# Mutating a minibinder against hydrogenase maturation protease

The target was hydrogenase maturation protease.

Target sequence: MGCVNGMIKAIGIGNRLMMDDGIAIEILENLKNNLESMGIQVIIGETDFQSCFHQLKEDDFVIILDAAYSGKAAGSIHLYNLEEVITTYGETGFQHDMSIFDLMRLYSNPLRGCLIGIEAAEAGFGCELSEALKGVFNEICLEVERIICEKVRWFSGYVK

Starting binder sequence: PPDIRKVLLAEARDVYAKSKDPYYRKFLGMVIDHLEKEIAENRSLSERHAEIIERFIENARRAL

This is the structural model for those sequences.
Amino acid sequence: MGCVNGMIKAIGIGNRLMMDDGIAIEILENLKNNLESMGIQVIIGETDFQSCFHQLKEDDFVIILDAAYSGKAAGSIHLYNLEEVITTYGETGFQHDMSIFDLMRLYSNPLRGCLIGIEAAEAGFGCELSEALKGVFNEICLEVERIICEKVRWFSGYVK
Amino acid sequence: PPDIRKVLLAEARDVYAKSKDPYYRKFLGMVIDHLEKEIAENRSLSERHAEIIERFIENARRAL
């Protein structure tokens, strides 16, 4: 093993006050014990983007979970590498109003990782997932866990 | 025991008065309206929903 000792960090972002916008948080809370047993640091970031960003280190592999609003079937899962997301997502601009992706963009340091987007059905004021996402929640959690496990094997094999 | 709806309402109002962040002010306003309605109609607030609201208020306070 070389001098690279980064961690795998899974970050859930979203607003649980807004129904399916909280889907990433719900998934990570469901998976937390399993992921931590695999050495993954689970960060329930919600809307605290500054705190999430300050926990990231240069050698980390960062898995971000977030709701997606692309008009596809509710519960479908989108996977992007993090560098791709930083160049195509997020707002330009202002440090104090920025999303976590805007913060990553401003620092220009290459961060390895991916974004797992979960297609929302509905995002209104409400502390529960839509009925559509509730109906497939367990299936989403299994698929997200499978994807994360694949990234863990890839990262462990790559840095060995 | 204290009514959690009134406790959270007071906390939300306190952070709302101090916050200058349009994002947090928007959603704290929604929380305030919701809690006022729950109290006025004497609807209970589940422990899960209280936790979600409390966490949002905490995040908003950290952003002050």
């Amino acid at each position: 093993m070389g001098c690279v000792n980064g961690m795998i960090k899974a970050i859930g972002i979203g607003n649980r006050l807004m129904m399916d916008d909280g889907i990433a948080i719900e998934i990570l809370e469901n998976l937390k014990n399993n992921l931590e047993s695999m050495g993954i640091q689970v960060i329930i970031g919600e809307t605290d983007f500054q705190s999430c960003f300050h926990q990231l280190k240069e050698d980390d592999f960062v898995i971000i979970l977030d709701a997606a609003y692309s008009g596809k079937a509710a519960g479908s899962i989108h996977l992007y590498n993090l560098e791709e997301v930083i160049t195509t997502y997020g707002e330009t601009g202002f440090q104090h109003d920025m999303s976590i992706f805007d913060l990553m963009r401003l620092y220009s340091n290459p961060l390895r990782g991916c974004l797992i987007g979960i297609e929302a059905a509905e995002a209104g004021f409400g502390c529960e997932l839509s009925e559509a996402l509730k109906g497939v929640f367990n299936e989403i959690c299994l698929e997200v866990e499978r994807i994360i496990c694949e990234k863990v094997r890839w990262f462990s094999g790559y840095v060995k | 025991p204290p009514d959690i709806r009134k406790v959270l309402l007071a906390e939300a109002r306190d952070v709302y008065a101090k916050s200058k962040d349009p994002y947090y002010r928007k959603f704290l306003g929604m929380v305030i309206d919701h809690l006022e309605k729950e109290i006025a109609e004497n609807r209970s607030l589940s422990e899960r929903h209280a936790e979600i609201i409390e966490r949002f208020i905490e995040n908003a306070r950290r952003a002050l």

All structures and binding effects described here were computed, and none were measured.

## 1. F27V/N59K

Predicted affinity was much lower for the binder mutant F27V/N59K than for its parent, the starting design. In helix 2, F27 had rested against target M18, whereas the shorter valine only grazed target N15 and L17. In helix 3, K59 replaced a hydrogen bond to target E46 with a salt bridge. Lost aromatic packing may have been costly, but the mutations were not separated. Neither was kept.

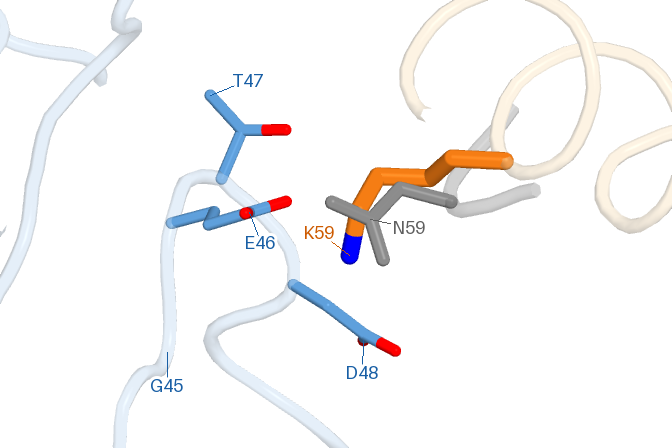
N59K near target E46 and D48, with the old side chain gray, the new one orange and target residues blue. Dashes in these pictures mark polar contacts in a single prediction; only those that persist from model to model count as bonds in the text.

## 2. V31M/R55H

V31M/R55H was expected to be a much weaker binder. In helix 2, methionine kept valine's contact with target L17 and also reached target F125. In helix 3, R55 had formed a salt bridge with target E46, which the shorter, mostly neutral histidine scarcely reached. That loss plausibly contributed, though either mutation could have been responsible.

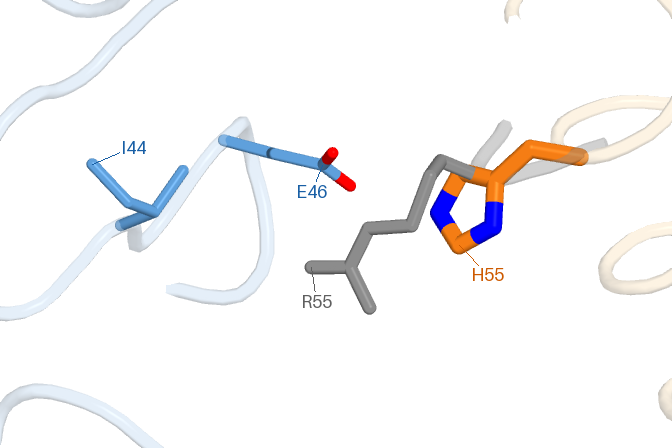
R55H with target I44 and E46.

## 3. E54K

E54K left predicted binding essentially unchanged, and the parent was retained. Neither side chain made lasting contact with the target, which probably explains why this helix 3 position tolerated a charge reversal. A hydrogen bond from binder H49 to target E128 disappeared at no evident cost.

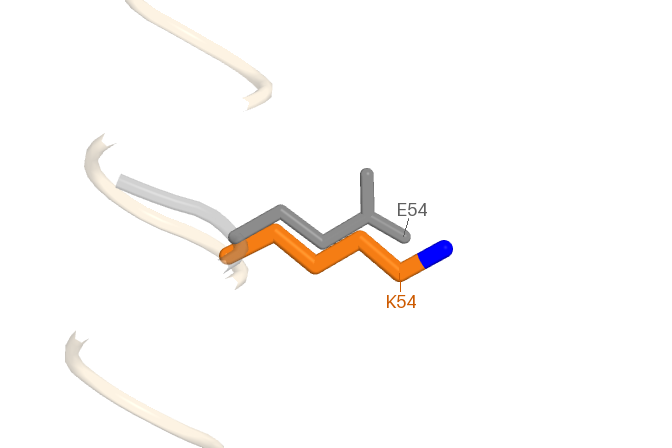
E54K, with no target residue near enough to draw.

## 4. F56L

F56L was predicted to diminish binding sharply. The helix 3 phenylalanine had lain against target N15 and L17, and the mutant could not be placed reliably on the target. Leucine is also hydrophobic, so the ring's size or flat shape probably mattered.

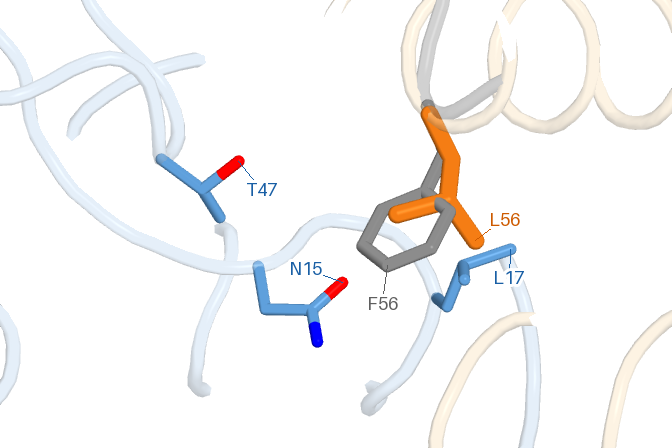
F56L, overlaid on the parent's pose, with target N15, L17 and T47.

## 5. R55E/F56Y

Predicted binding was far weaker for R55E/F56Y, whose docking was uncertain. Glutamate put a negative charge where R55 had paired with the acidic target E46, while tyrosine added a hydroxyl to the ring that had touched target L17. Charge repulsion and a poorly accommodated polar group were both possible causes.

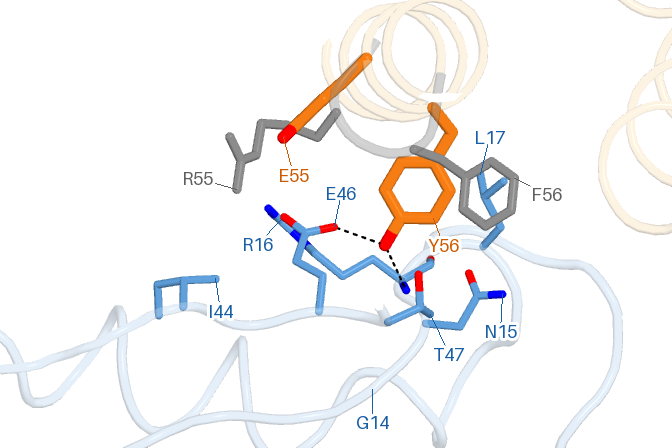
R55E/F56Y with target N15, L17, E46 and T47.

## 6. I52S

With I52S, predicted affinity was much lower. From helix 3, I52 had nestled against target R16 and C127. No dependable binding geometry emerged for the mutant, but a small, polar serine would presumably have left that space unfilled.

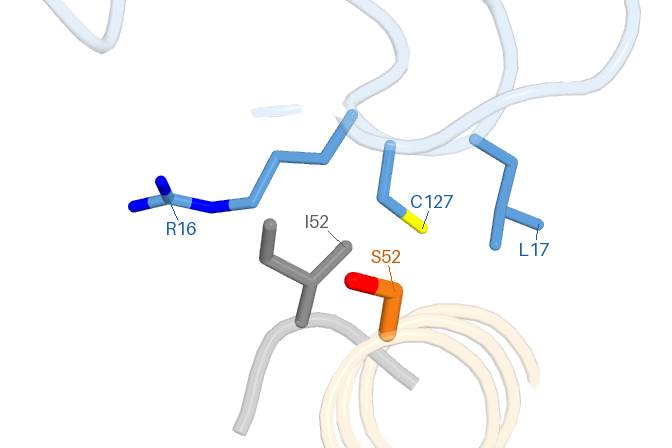
I52S with target R16, L17 and C127.

## 7. M30S

The M30S mutant was expected to be a far weaker binder. In helix 2, M30 had laid its flexible, nonpolar chain against target F125. Serine likely lacked the reach to cover that ring, although the mutant's position was too uncertain to show this.

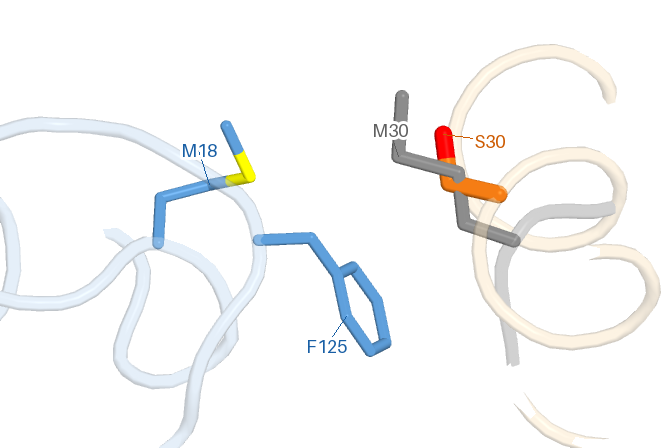
M30S with target M18 and F125.

## 8. N59F

N59F was predicted to boost binding and became the new parent. Asparagine had hydrogen-bonded to target E46, whereas phenylalanine packed against both E46 and D48 of the target. Acidic side chains have nonpolar carbons behind their charged tips, and covering these may have been worth more than an exposed hydrogen bond.

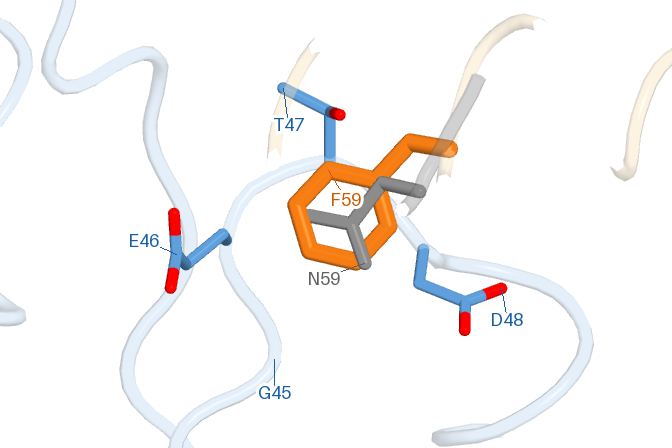
N59F with target G45, E46, T47 and D48.

## 9. H49R/F56V

Predicted binding was much weaker for H49R/F56V than for the N59F parent. In helix 3, H49 had touched target C127 and F56 had covered target L17. The mutant had no trustworthy pose. Losing the ring at 56 echoed F56L and may have been sufficient, leaving the effect of arginine unknown.

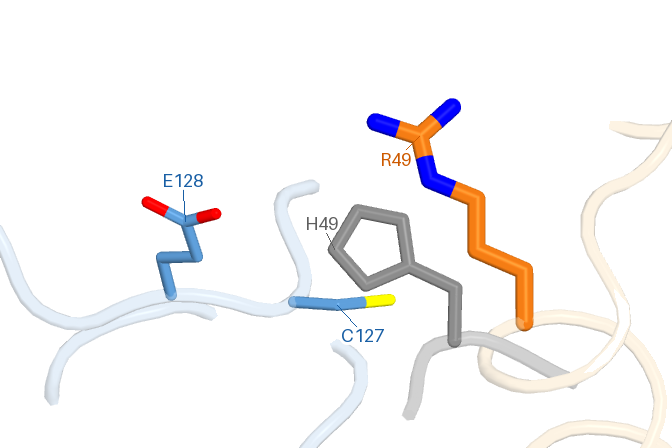
H49R with target C127 and E128.

## 10. Y24F/M30Q

Y24F/M30Q had lower predicted affinity. Binder Y24, in helix 2, had hydrogen-bonded to target T47 in the starting design but only brushed it in this parent, as did phenylalanine. Q30 still met target F125. Its polar amide may have suited that ring less well than methionine, but the contacts did not settle which mutation mattered.

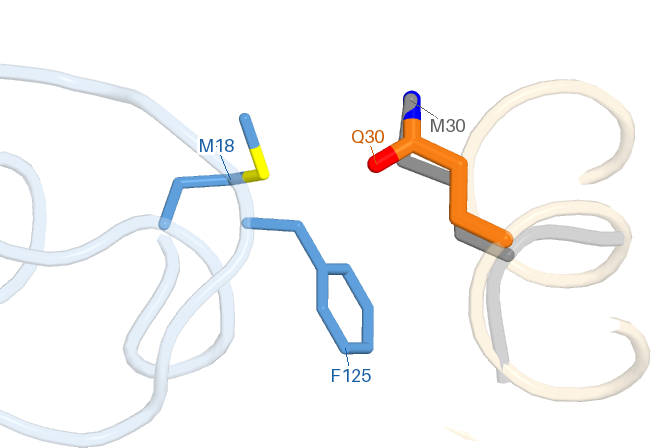
M30Q with target M18 and F125.

## 11. M30I

M30I was predicted to diminish binding. Isoleucine still contacted target F125, while a salt bridge from binder R48 to target E128 was lost. Together with the serine and glutamine mutants, this suggested that position 30 benefited from a side chain that was long and flexible as well as nonpolar.

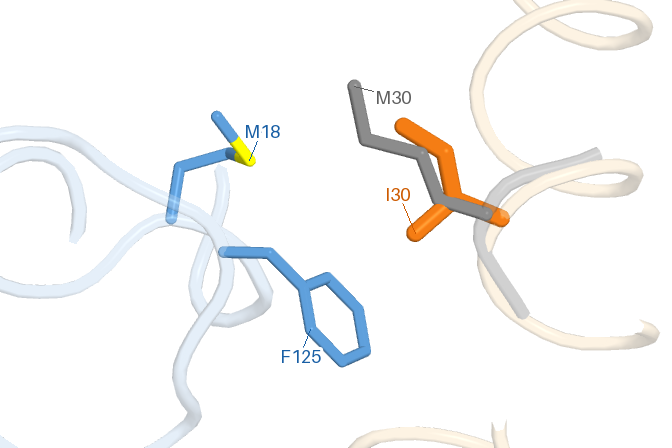
M30I with target M18 and F125.

## 12. F59R

F59R was expected to be a much weaker binder, even though arginine formed salt bridges with target E46 and D48. The phenylalanine packing was gone, and the salt bridges from binder R55 to target E46, binder R62 to target D48 and binder R48 to target E128 all disappeared. R59 seemed to compete with its neighbors for acids that already had partners.

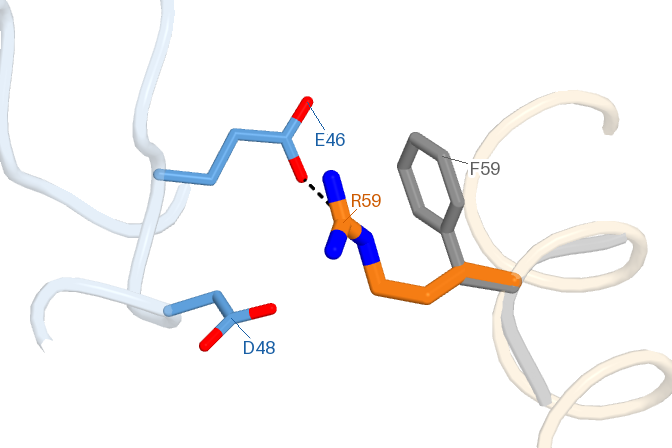
F59R with target E46 and D48, the parent overlaid on the mutant's pose.

## 13. V31I

Predicted binding was weaker with V31I. In this parent, valine touched both L17 and F125 of the target, but isoleucine kept only L17. The extra carbon may have fitted awkwardly between them. Reach alone did not explain the result, since methionine had touched both in the earlier double mutant.

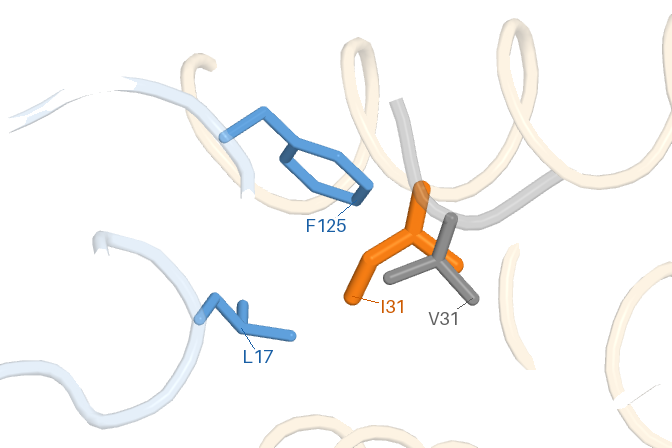
V31I with target L17 and F125.

## 14. Y23H

For Y23H, predicted affinity was far lower. From helix 2, tyrosine had hydrogen-bonded to target N15 and leaned on target T47. Histidine did neither and made only glancing contact with target D97, and binder R48 lost its salt bridge to target E128. The smaller ring probably could not combine packing with a well-placed hydrogen bond.

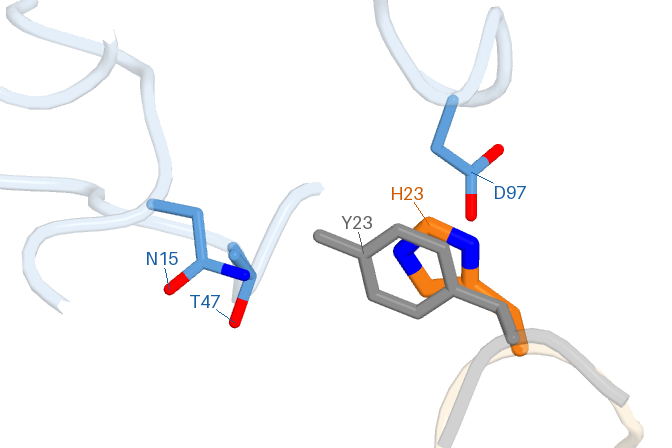
Y23H with target N15, T47 and D97.

## 15. F27D

F27D was predicted to diminish binding. Aspartate gained a hydrogen bond to target N15 but gave up the ring's contact with target M18. As with valine earlier, a short side chain appeared to be a poor substitute for aromatic packing on this methionine.

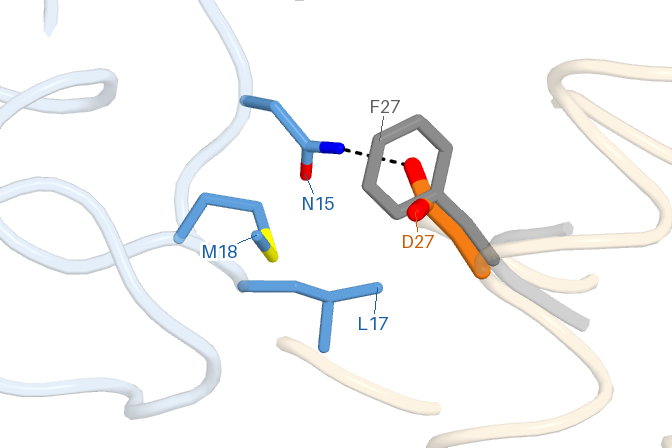
F27D with target N15, L17 and M18.

## 16. I52W

The I52W mutant was expected to be a far weaker binder. Isoleucine had fitted against target R16, L17 and C127, but tryptophan missed L17. Binder M30 shifted from target F125 to M18, and binder V31 lost target L17. The bulky ring apparently pushed the interface out of register, so this site seemed sensitive to too much volume as well as too little.

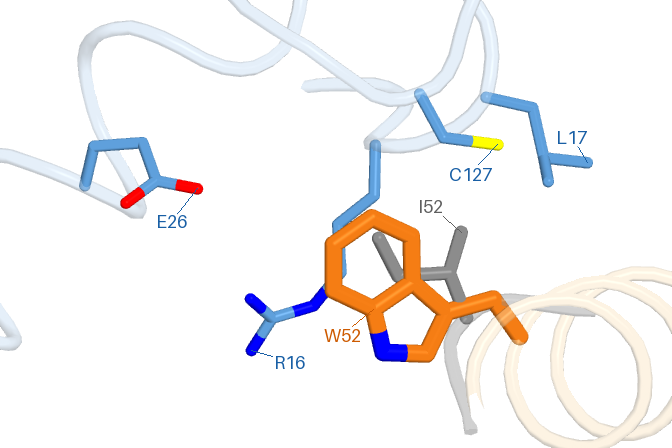
I52W with target R16, L17, E26 and C127.

## 17. R48K/H49F

Predicted affinity was higher for R48K/H49F, which replaced the parent and carried N59F forward. In helix 3, K48 kept the salt bridges to target E26 and E128 and stayed near the like-charged target R16, but lost arginine's hydrogen bond to the target C127 backbone. Where histidine had packed only against C127, binder F49 spread across target F125, G126 and C127. Broader nonpolar coverage was a plausible source of the gain, though neither mutation was tried alone.

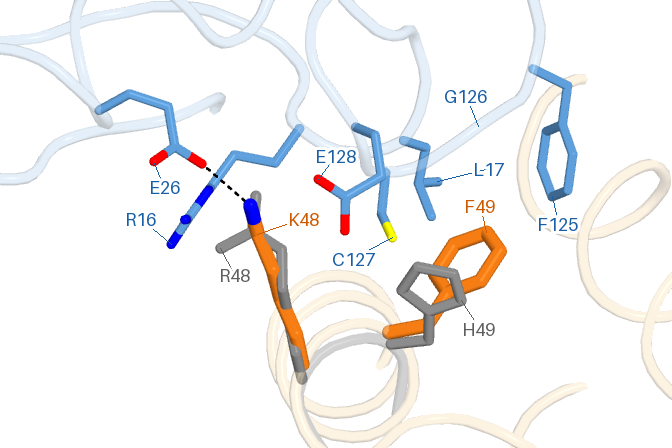
R48K/H49F with target E26, F125, G126, C127 and E128.

## 18. Y24F/V31G

Against this parent, Y24F/V31G was predicted to diminish binding greatly, and its placement was unreliable. Binder Y24 had hardly touched target T47, whereas V31 had spanned target L17 and F125. Glycine removes that side chain and tends to destabilize helices, making it the likelier, though unproven, cause.

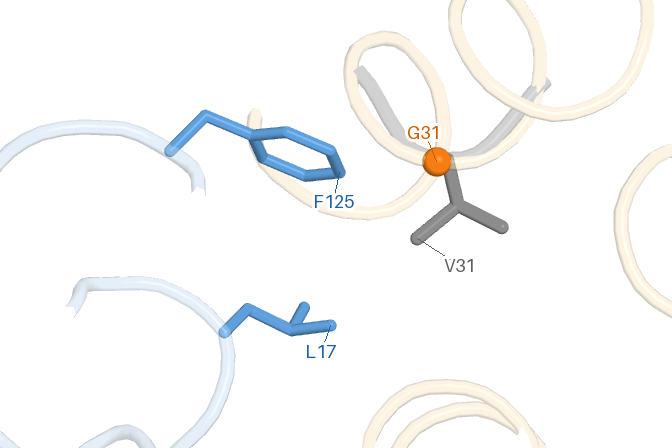
V31G, overlaid on the parent's pose, with target L17 and F125.

## 19. Y24F/I52W

Predicted binding was much weaker for Y24F/I52W. Binder F24 now packed against target T47, but W52 again missed target L17. Binder V31 also lost that leucine, and binder K48 lost its salt bridge to target E26. I52W alone had caused a similar setback in the previous parent, which pointed to crowding by tryptophan.

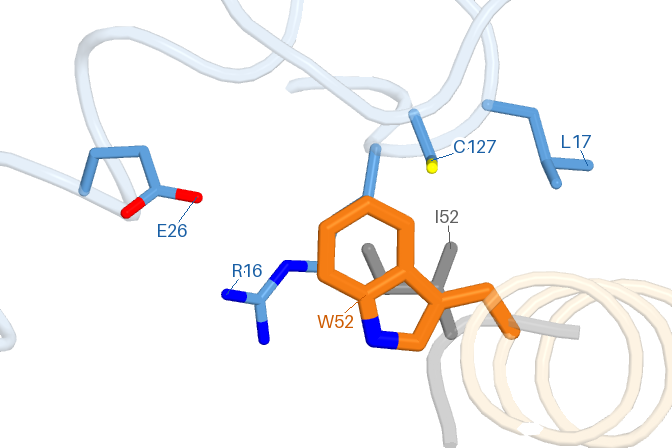
I52W with target R16, L17, E26 and C127.

## The best design

The best design was R48K/H49F/N59F, with predicted binding far stronger than the starting design's and a confidently modelled interface.

Final sequence: PPDIRKVLLAEARDVYAKSKDPYYRKFLGMVIDHLEKEIAENRSLSEKFAEIIERFIEFARRAL

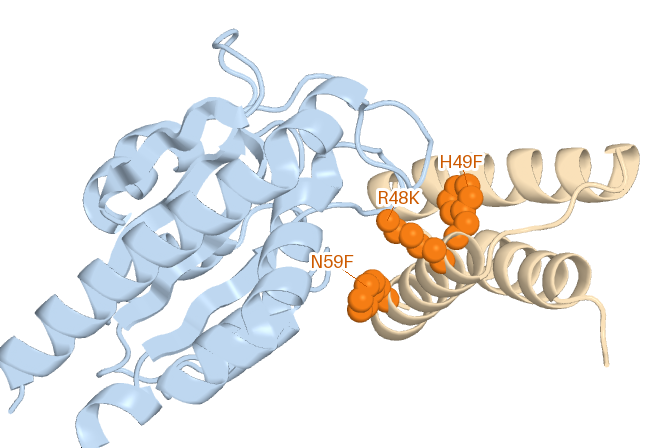
The final complex, with the target pale blue, the binder pale orange and the mutated side chains as orange spheres.

## What this target wants from a binder

The predictions favored close nonpolar packing on the target's loops. In binder helix 2, that meant F27 on target M18, a long, flexible M30 on target F125, and a compact V31 between target L17 and F125. Binder Y23 added a hydrogen bond to target N15 and contact with T47. Binder H34 also touched target F125 but was never varied.

In helix 3, they favored a mid-sized hydrophobic residue at 52, against target R16, L17 and C127. Phenylalanine was preferred at 56 on target L17, at 59 across target E46 and D48, and, alongside K48, at 49 over target F125 to C127. Positive charges flanked this packing: binder K48 paired with target E26 and E128, binder R55 with target E46, and the unvaried binder R62 with target D48. Position 54 tolerated either charge.

The predictions argued against shrinking binder residues 23, 27, 30, 52 or 56, enlarging 31 or 52, and adding a positive charge at 59, where the nearby target acids were already paired.